An aspartate ends the chain of this target, a glyoxalase-like domain protein from Sphingomonadaceae. It lies at the tip of a loop that, with nearby strands and helices, forms the site for an 86-residue helical minibinder.

Target: MLDYSKVFHTGVLVPDLDEAMAFYARTLGLKFAEPFTLEAFPVWTPEAGLKTITNRFTISCEGPVRLELQQGEAGSFFDAAASRGDHVGLWVDEVAGTVDDLTAQGWSVIAAGAAPEERWGPFAYVRPAGGGMVVELASSMLRPAFERWWQGGPLTLD

Starting binder: MSSLSREEKREIIERLIRKLSRVFGDLGDLLSPDERSTLERRIRRVASSADDDLSDSDLLVLEMAALSIISQIEYLANRGRRRRRR

The two are predicted to dock like this:
Amino acid sequence: MLDYSKVFHTGVLVPDLDEAMAFYARTLGLKFAEPFTLEAFPVWTPEAGLKTITNRFTISCEGPVRLELQQGEAGSFFDAAASRGDHVGLWVDEVAGTVDDLTAQGWSVIAAGAAPEERWGPFAYVRPAGGGMVVELASSMLRPAFERWWQGGPLTLD
Amino acid sequence: MSSLSREEKREIIERLIRKLSRVFGDLGDLLSPDERSTLERRIRRVASSADDDLSDSDLLVLEMAALSIISQIEYLANRGRRRRRR
Repeated sequence: MLDYSKVFHTGVLVPDLDEAMAFYARTLGLKFAEPFTLEAFPVWTPEAGLKTITNRFTISCEGPVRLELQQGEAGSFFDAAASRGDHVGLWVDEVAGTVDDLTAQGWSVIAAGAAPEERWGPFAYVRPAGGGMVVELASSMLRPAFERWWQGGPLTLD
Repeated sequence: MSSLSREEKREIIERLIRKLSRVFGDLGDLLSPDERSTLERRIRRVASSADDDLSDSDLLVLEMAALSIISQIEYLANRGRRRRRR
């Protein structure tokens, strides 16, 4: 069962990260963490299997619910033109166990950090099979790294 | 500005490998032989990819891979414990 009190961000796929950051800084007063580029980022989808892609992203610094912006490689799941990766993100303690519960109840995995035989990895994007809100399940083991990052430090685990 | 020094990256990698080895050592006996073999192979891949020269991106990808392995070990071990309750 999803614990909706664990929502920590809404995520938006954008075609140009710098333009989006400027727009939201101007219109909503948001400050963003230093953008981070993942250059060999493994992402699994049902359509393409496991691929490595480039994804440049940032997140607003103040909470409790933050705005995440992602500029993904053209043609990837994170391409703003090609996918429905706009989402609500939650911390979960066990990604694979949460996916099992949701898929038994009519949800599908649409992207993940690893293949199904590796039990999805540190995140999974899920949605109801009949359509609806995309939810990102993010392992709570990543939380300290994100907390350091949106407070001005490095995006890394300690 | 968020770039890590070589020494900082080395320290992070050393702690990560130590944590990975510790979790596998503590819980590995609760895994099936096939699960243990697969996870050992993934752990070796992480350890062999560790390097003082990693980019910040390479380091984060390595850390996420290690977290994925840790999460999977803990999940499988708890599944086994749940199965033993009667």

All structures and outcomes here are computed, with nothing measured at the bench. Each candidate is compared with the baseline, the best design so far. Substitutions are always in the binder.

## Val61 and Glu63

Before we order Val61 to Gly with Glu63 to Ala, does the pair hurt binding?

Prediction: Yes, binding suffers badly. In the binder's third helix, Val61 rests on target Pro42, while Glu63 touches target Thr156 and Leu157 and hydrogen-bonds to both. The candidate has no reliable pose. Both substitutions remove contacting atoms, and glycine can loosen a helix, so either could be responsible.

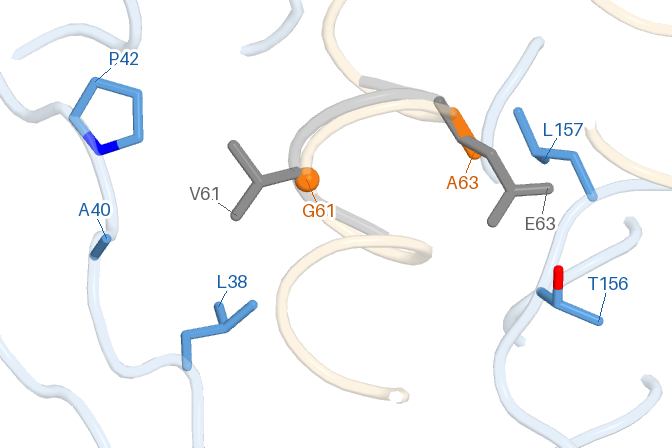
Val61 to Gly and Glu63 to Ala, overlaid on the baseline pose near target Pro42, Thr156 and Leu157, with old side chains gray, new ones orange and target residues blue. Here and below, any dashes link polar atoms that lie close in one sampled model; some don't hold up in repeat predictions, and the text doesn't count them.

## Ser57 and Tyr75

Ser57 to Trp with Tyr75 to Asn: gain, loss or wash?

Prediction: A loss. Ser57 hydrogen-bonds to the backbone of target Thr37 and Glu39, and Tyr75 to target Asp100 and Arg119. The model cannot place this candidate confidently. Tryptophan may be too bulky and asparagine too short, but their effects cannot be separated.

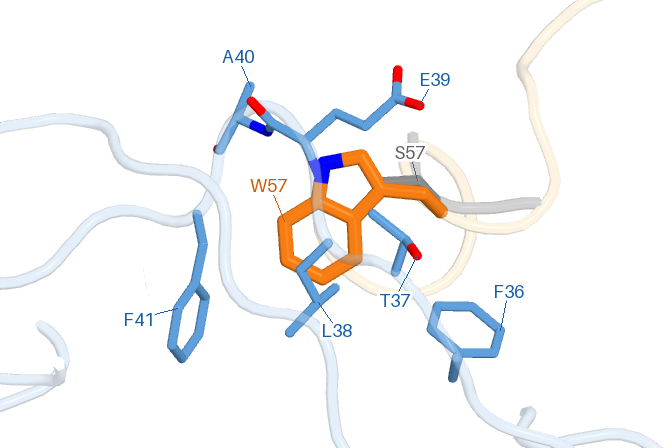
Ser57 to Trp, overlaid on the baseline pose beside target Thr37 and Glu39.

## Val61 and Gln72

Can we order Val61 to Ile with Gln72 to Lys without losing binding?

Prediction: Yes, binding should improve. Ile61 packs against target Leu38, where valine touched Pro42. Farther along the helix, Gln72 leaned on target Arg119, whereas Lys72 forms a salt bridge with Glu118 and a hydrogen bond to the Glu117 backbone. Binder Arg42 also gains a salt bridge to Glu118. Hydrophobic packing and charge pairing could each contribute, and both substitutions enter the baseline.

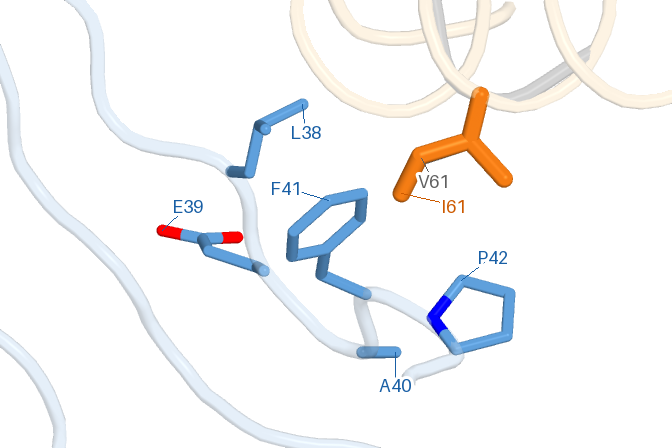
Val61 to Ile beside target Leu38 and Pro42.

## Leu67

Does Leu67 to Phe weaken or strengthen the grip?

Prediction: It weakens it. Leu67, in the third helix, fits against target Met141, Leu142 and Leu157. Phenylalanine loses Leu142, and binder Met64 and Ile70 lose their contacts with target Leu38 and Met141, respectively. Despite a couple of new contacts elsewhere, the rigid ring seems to disturb the local fit.

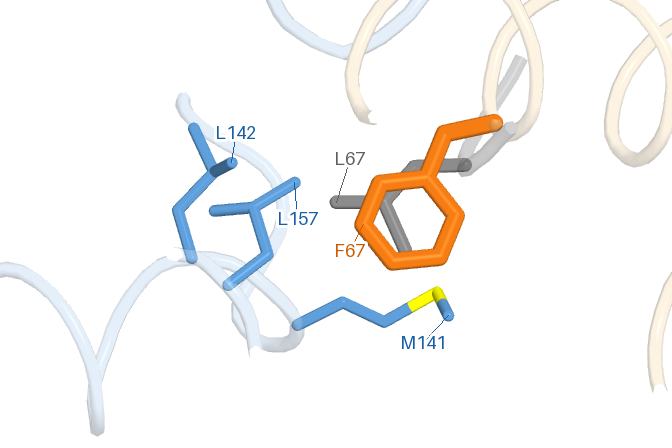
Leu67 to Phe among target Met141, Leu142 and Leu157.

## Tyr75

Does binding rise after Tyr75 to Val?

Prediction: No, it falls steeply. The baseline's tyrosine lies against target Arg119, and with valine no dependable pose emerges. A short, branched side chain probably cannot replace the reach and broad face of the ring.

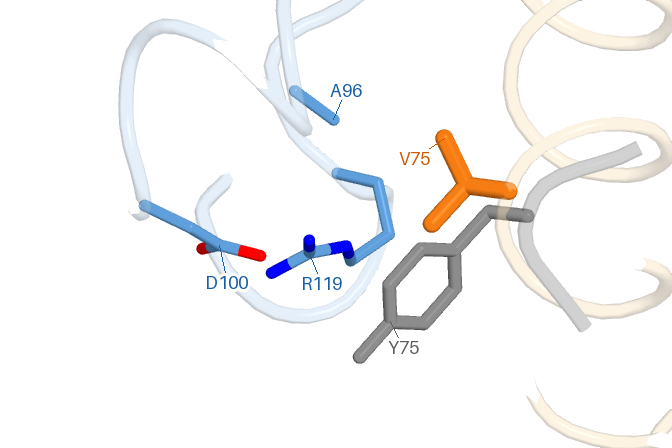
Tyr75 to Val near target Ala96, Asp100 and Arg119.

## Met64

Would Met64 to Leu hurt binding?

Prediction: No, it helps a great deal. Met64, midway through the contact stretch of the third helix, touches target Leu38, Phe41 and Pro122. Leucine keeps only the last two, while binder Leu67 now reaches Pro122 as well. The contacts alone hardly explain so large a gain, though a less flexible side chain may sit more snugly. Leu64 joins the baseline.

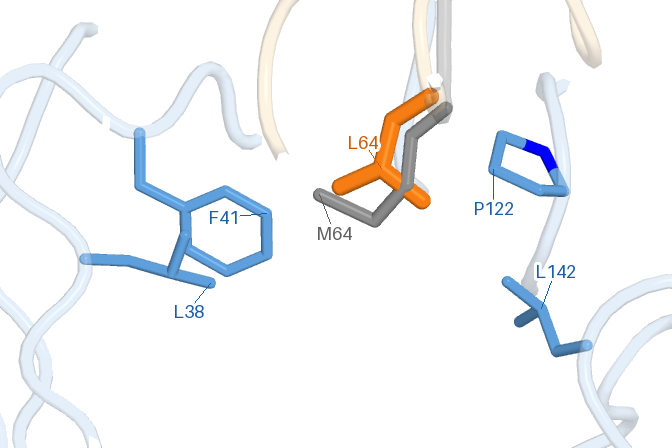
Met64 to Leu among target Leu38, Phe41 and Pro122.

## Glu63

A quick check on Glu63 to Gln: gain, loss or wash?

Prediction: A large loss. Glutamine keeps the hydrogen bond to the target's Leu157 backbone and trades packing on Thr156 for a hydrogen bond to it. Binder Tyr75 also slips off target Ala96. These small shifts leave the drop unexplained. The negative charge may matter, although Glu63 shows no salt bridge to the target.

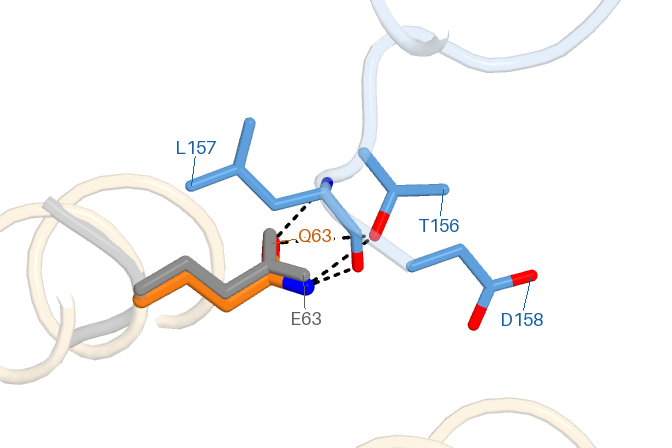
Glu63 to Gln beside target Thr156, Leu157 and Asp158.

## Asp52 and Leu60

Is Asp52 to Pro with Leu60 to Met safe to order?

Prediction: No, binding likely drops sharply. Asp52 sits in a loop without lasting target contact, while Leu60 nestles among target Phe36, Leu38 and Leu155. The candidate's placement is uncertain. Proline could distort the loop, or methionine could fit the hydrophobic cluster less well.

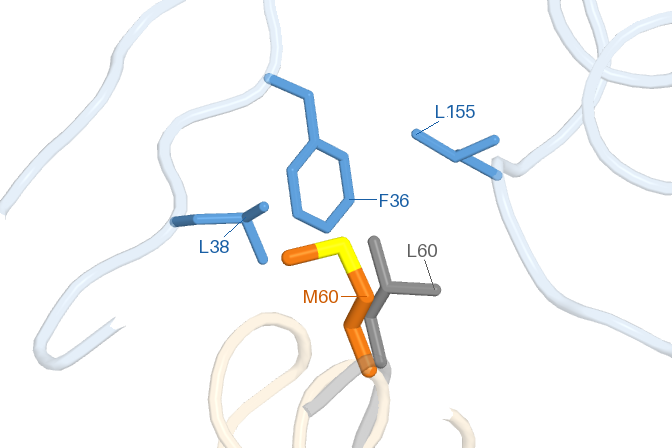
Leu60 to Met, overlaid on the baseline pose among target Phe36, Leu38 and Leu155.

## Ile70 and Arg82

Do Ile70 to Lys and Arg82 to Phe together loosen or tighten the grip?

Prediction: They loosen it greatly. Ile70 packs against target Met141, and Arg82, late in the same helix, only grazes target Asp100. No convincing pose remains. A charge beside methionine and an oily ring near aspartate both look unfavorable, but neither is tested alone.

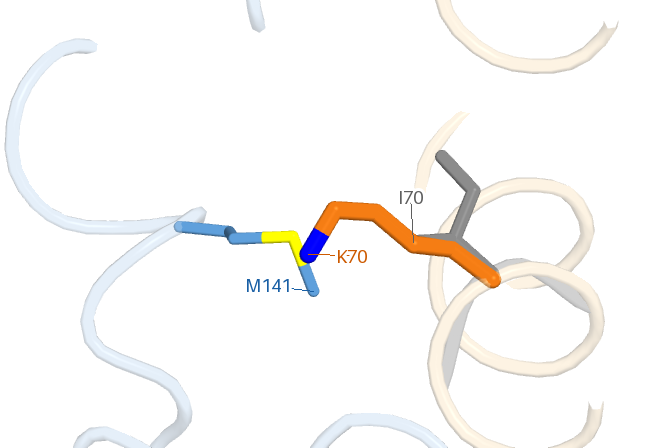
Ile70 to Lys, overlaid on the baseline pose beside target Met141.

## Arg15

Does binding go up with Arg15 to Tyr?

Prediction: No, it goes down sharply. From the first helix, Arg15 makes a salt bridge with the target's terminal Asp158. Neutral tyrosine cannot form that pair, which plausibly explains why the model finds no secure placement.

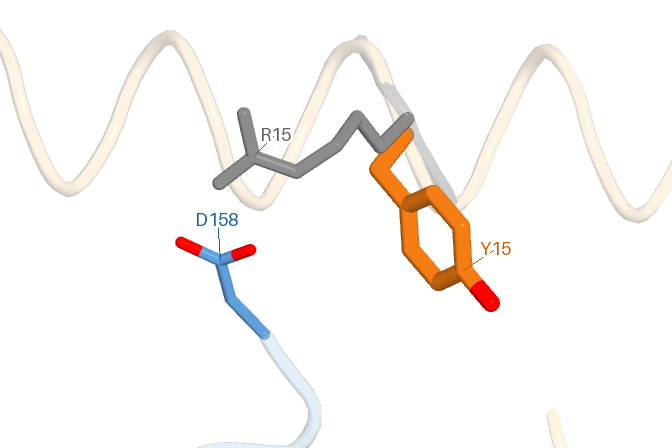
Arg15 to Tyr, overlaid on the baseline pose beside target Asp158.

## Ser71

Before Ser71 to Glu goes on the order sheet, does it hurt binding?

Prediction: No, it is essentially neutral. Ser71, in the third helix, just brushes target Met141. Glutamate packs against Met141 and Val95 and hydrogen-bonds to Ser139 and the Val95 backbone. The cost of pulling a charge out of water may cancel these additions. The baseline keeps serine.

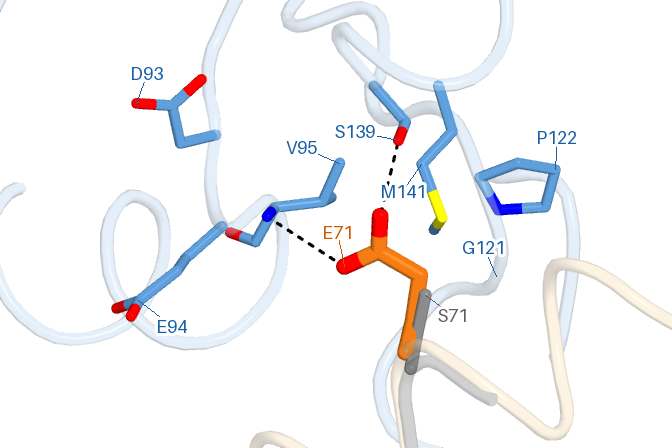
Ser71 to Glu near target Val95, Ser139 and Met141.

## Ser57

Is Ser57 to Gln a gain, a loss or a wash?

Prediction: A heavy loss. Glutamine touches target Phe36 and Glu39 and keeps the Glu39 backbone hydrogen bond, but loses the one to Thr37. Neighboring binder Asp56 also leaves Phe36. As with the earlier tryptophan, a longer side chain may not suit this close approach to the target's backbone.

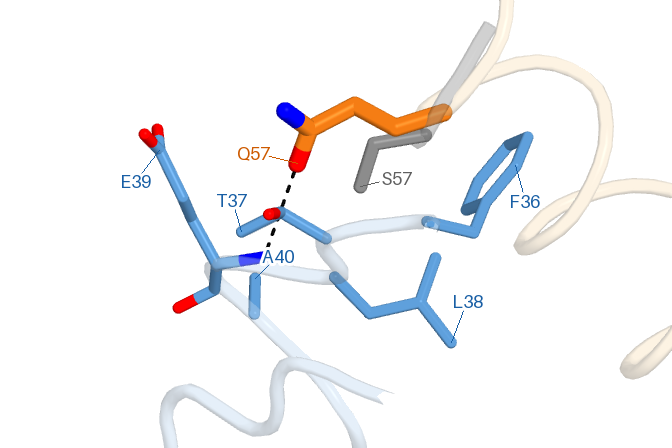
Ser57 to Gln beside target Phe36, Thr37 and Glu39.

## Glu63 and Ser71

Can we order Glu63 to Phe with Ser71 to Trp and expect to keep binding?

Prediction: No, binding should drop a long way. The binder adopts a different pose, in which Phe63 has no steady target contact and Trp71 lies against the target's Tyr24, Leu28 and Leu67. Losing glutamate's hydrogen bonding or adding two bulky rings could each disfavor the original arrangement.

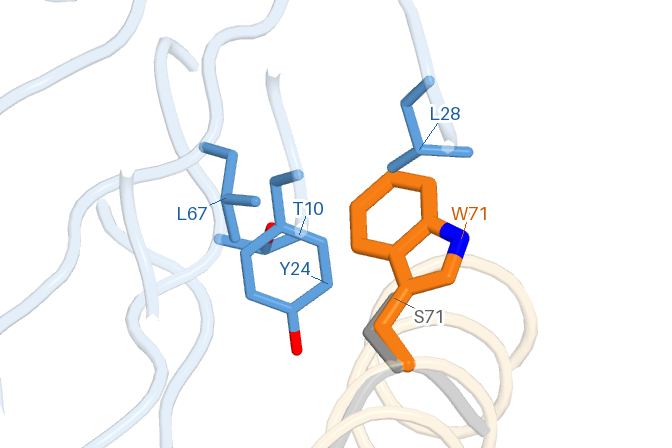
Ser71 to Trp near target Tyr24, Leu28 and Leu67, with the old binder overlaid on the new pose.

## Asp56

Does Asp56 to Trp weaken or strengthen the hold?

Prediction: It weakens it severely. Asp56, early in the third helix, touches target Phe36. Tryptophan might in principle stack on that ring, yet the candidate has no trustworthy pose. There may be too little room, or aspartate may help stabilize the start of the helix.

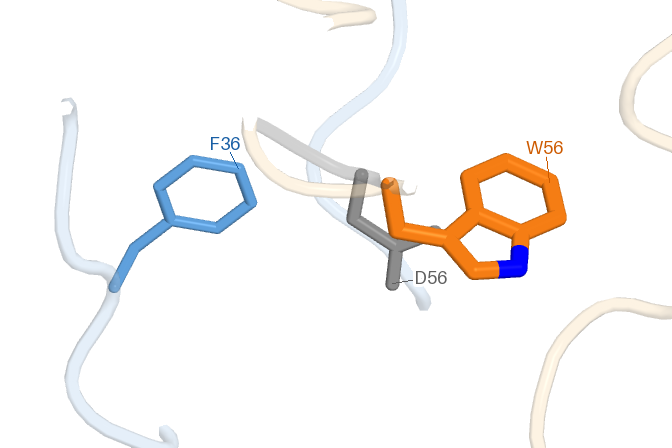
Asp56 to Trp, overlaid on the baseline pose beside target Phe36.

## Leu4 and Glu63

Does binding rise after Leu4 to Val with Glu63 to Lys?

Prediction: No, it plunges. Leu4, in the binder's opening loop, rests on target Pro154, and Glu63 holds the Leu157 backbone in the same target tail. The pose becomes uncertain. Charge reversal is a reasonable suspect given the glutamine result, but the shorter valine may contribute.

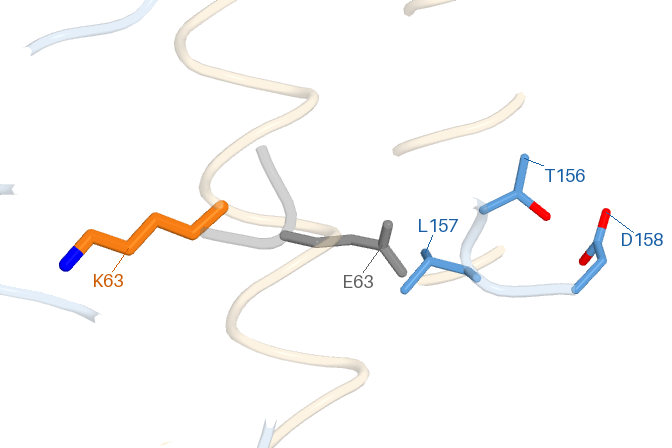
Glu63 to Lys near target Thr156, Leu157 and Asp158.

## Leu4 and Leu64

Would Leu4 to Val with Leu64 to Asp hurt binding?

Prediction: Yes, binding suffers greatly. The baseline's leucines cover target Pro154 and the Phe41 and Pro122 pair, respectively, and this candidate cannot be positioned with confidence. Burying aspartate against nonpolar rings is probably costly, though Val4 is again not tested alone.

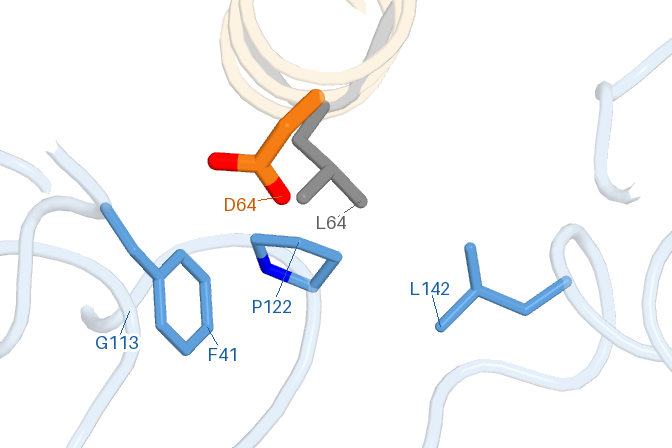
Leu64 to Asp, overlaid on the baseline pose near target Phe41 and Pro122.

## Thr38

And Thr38 to His: gain, loss or wash?

Prediction: A gain. Thr38, in the second helix, makes no persistent target contact. Histidine reaches target Glu118, packing against it and forming a hydrogen bond. Binder Arg42 adds packing on Glu118, and Arg82 gains a salt bridge with target Glu94. A longer hydrogen-bond donor appears to suit this acidic spot, and His38 enters the baseline.

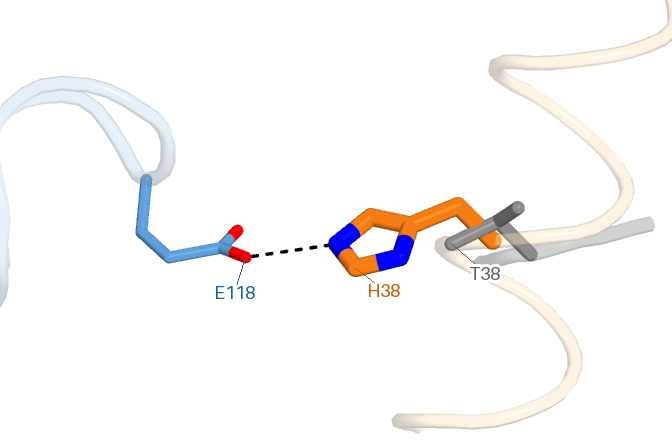
Thr38 to His beside target Glu118.

## What the target wants

The best design carries Thr38 to His, Val61 to Ile, Met64 to Leu and Gln72 to Lys. It is predicted to bind far better than the start, with a confidently modelled interface.

Final binder: MSSLSREEKREIIERLIRKLSRVFGDLGDLLSPDERSHLERRIRRVASSADDDLSDSDLLILELAALSIISKIEYLANRGRRRRRR

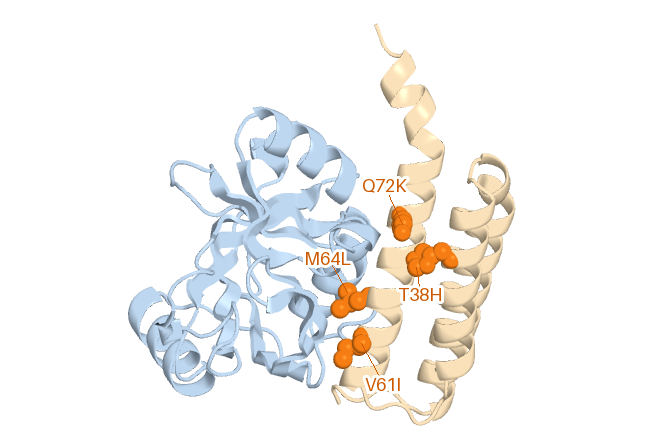
The final complex, with the target pale blue, the binder pale orange and the substituted side chains as orange spheres.

The predictions favor an aliphatic stripe along the binder's third helix. Leu60 and Ile61 cover target Leu38 and its neighbors, Leu64 meets Phe41 and Pro122, and Leu67 and Ile70 meet Met141. Single substitutions support leucine at 64 and 67, while the evidence for the other three comes from paired changes.

Around that stripe, they favor specific polar partners from the binder: small Ser57 against the target's backbone, Glu63 and Arg15 at its tail, and Tyr75 by its Asp100 and Arg119. Target Glu118 is best served by donors and positive charges, here His38, Arg42 and Lys72.

The modelled results argue against extra bulk at binder positions 56, 57 and 67, replacing Glu63, or giving up Arg15 or the Tyr75 ring. Charges within the stripe also look risky, although they appear only in paired substitutions.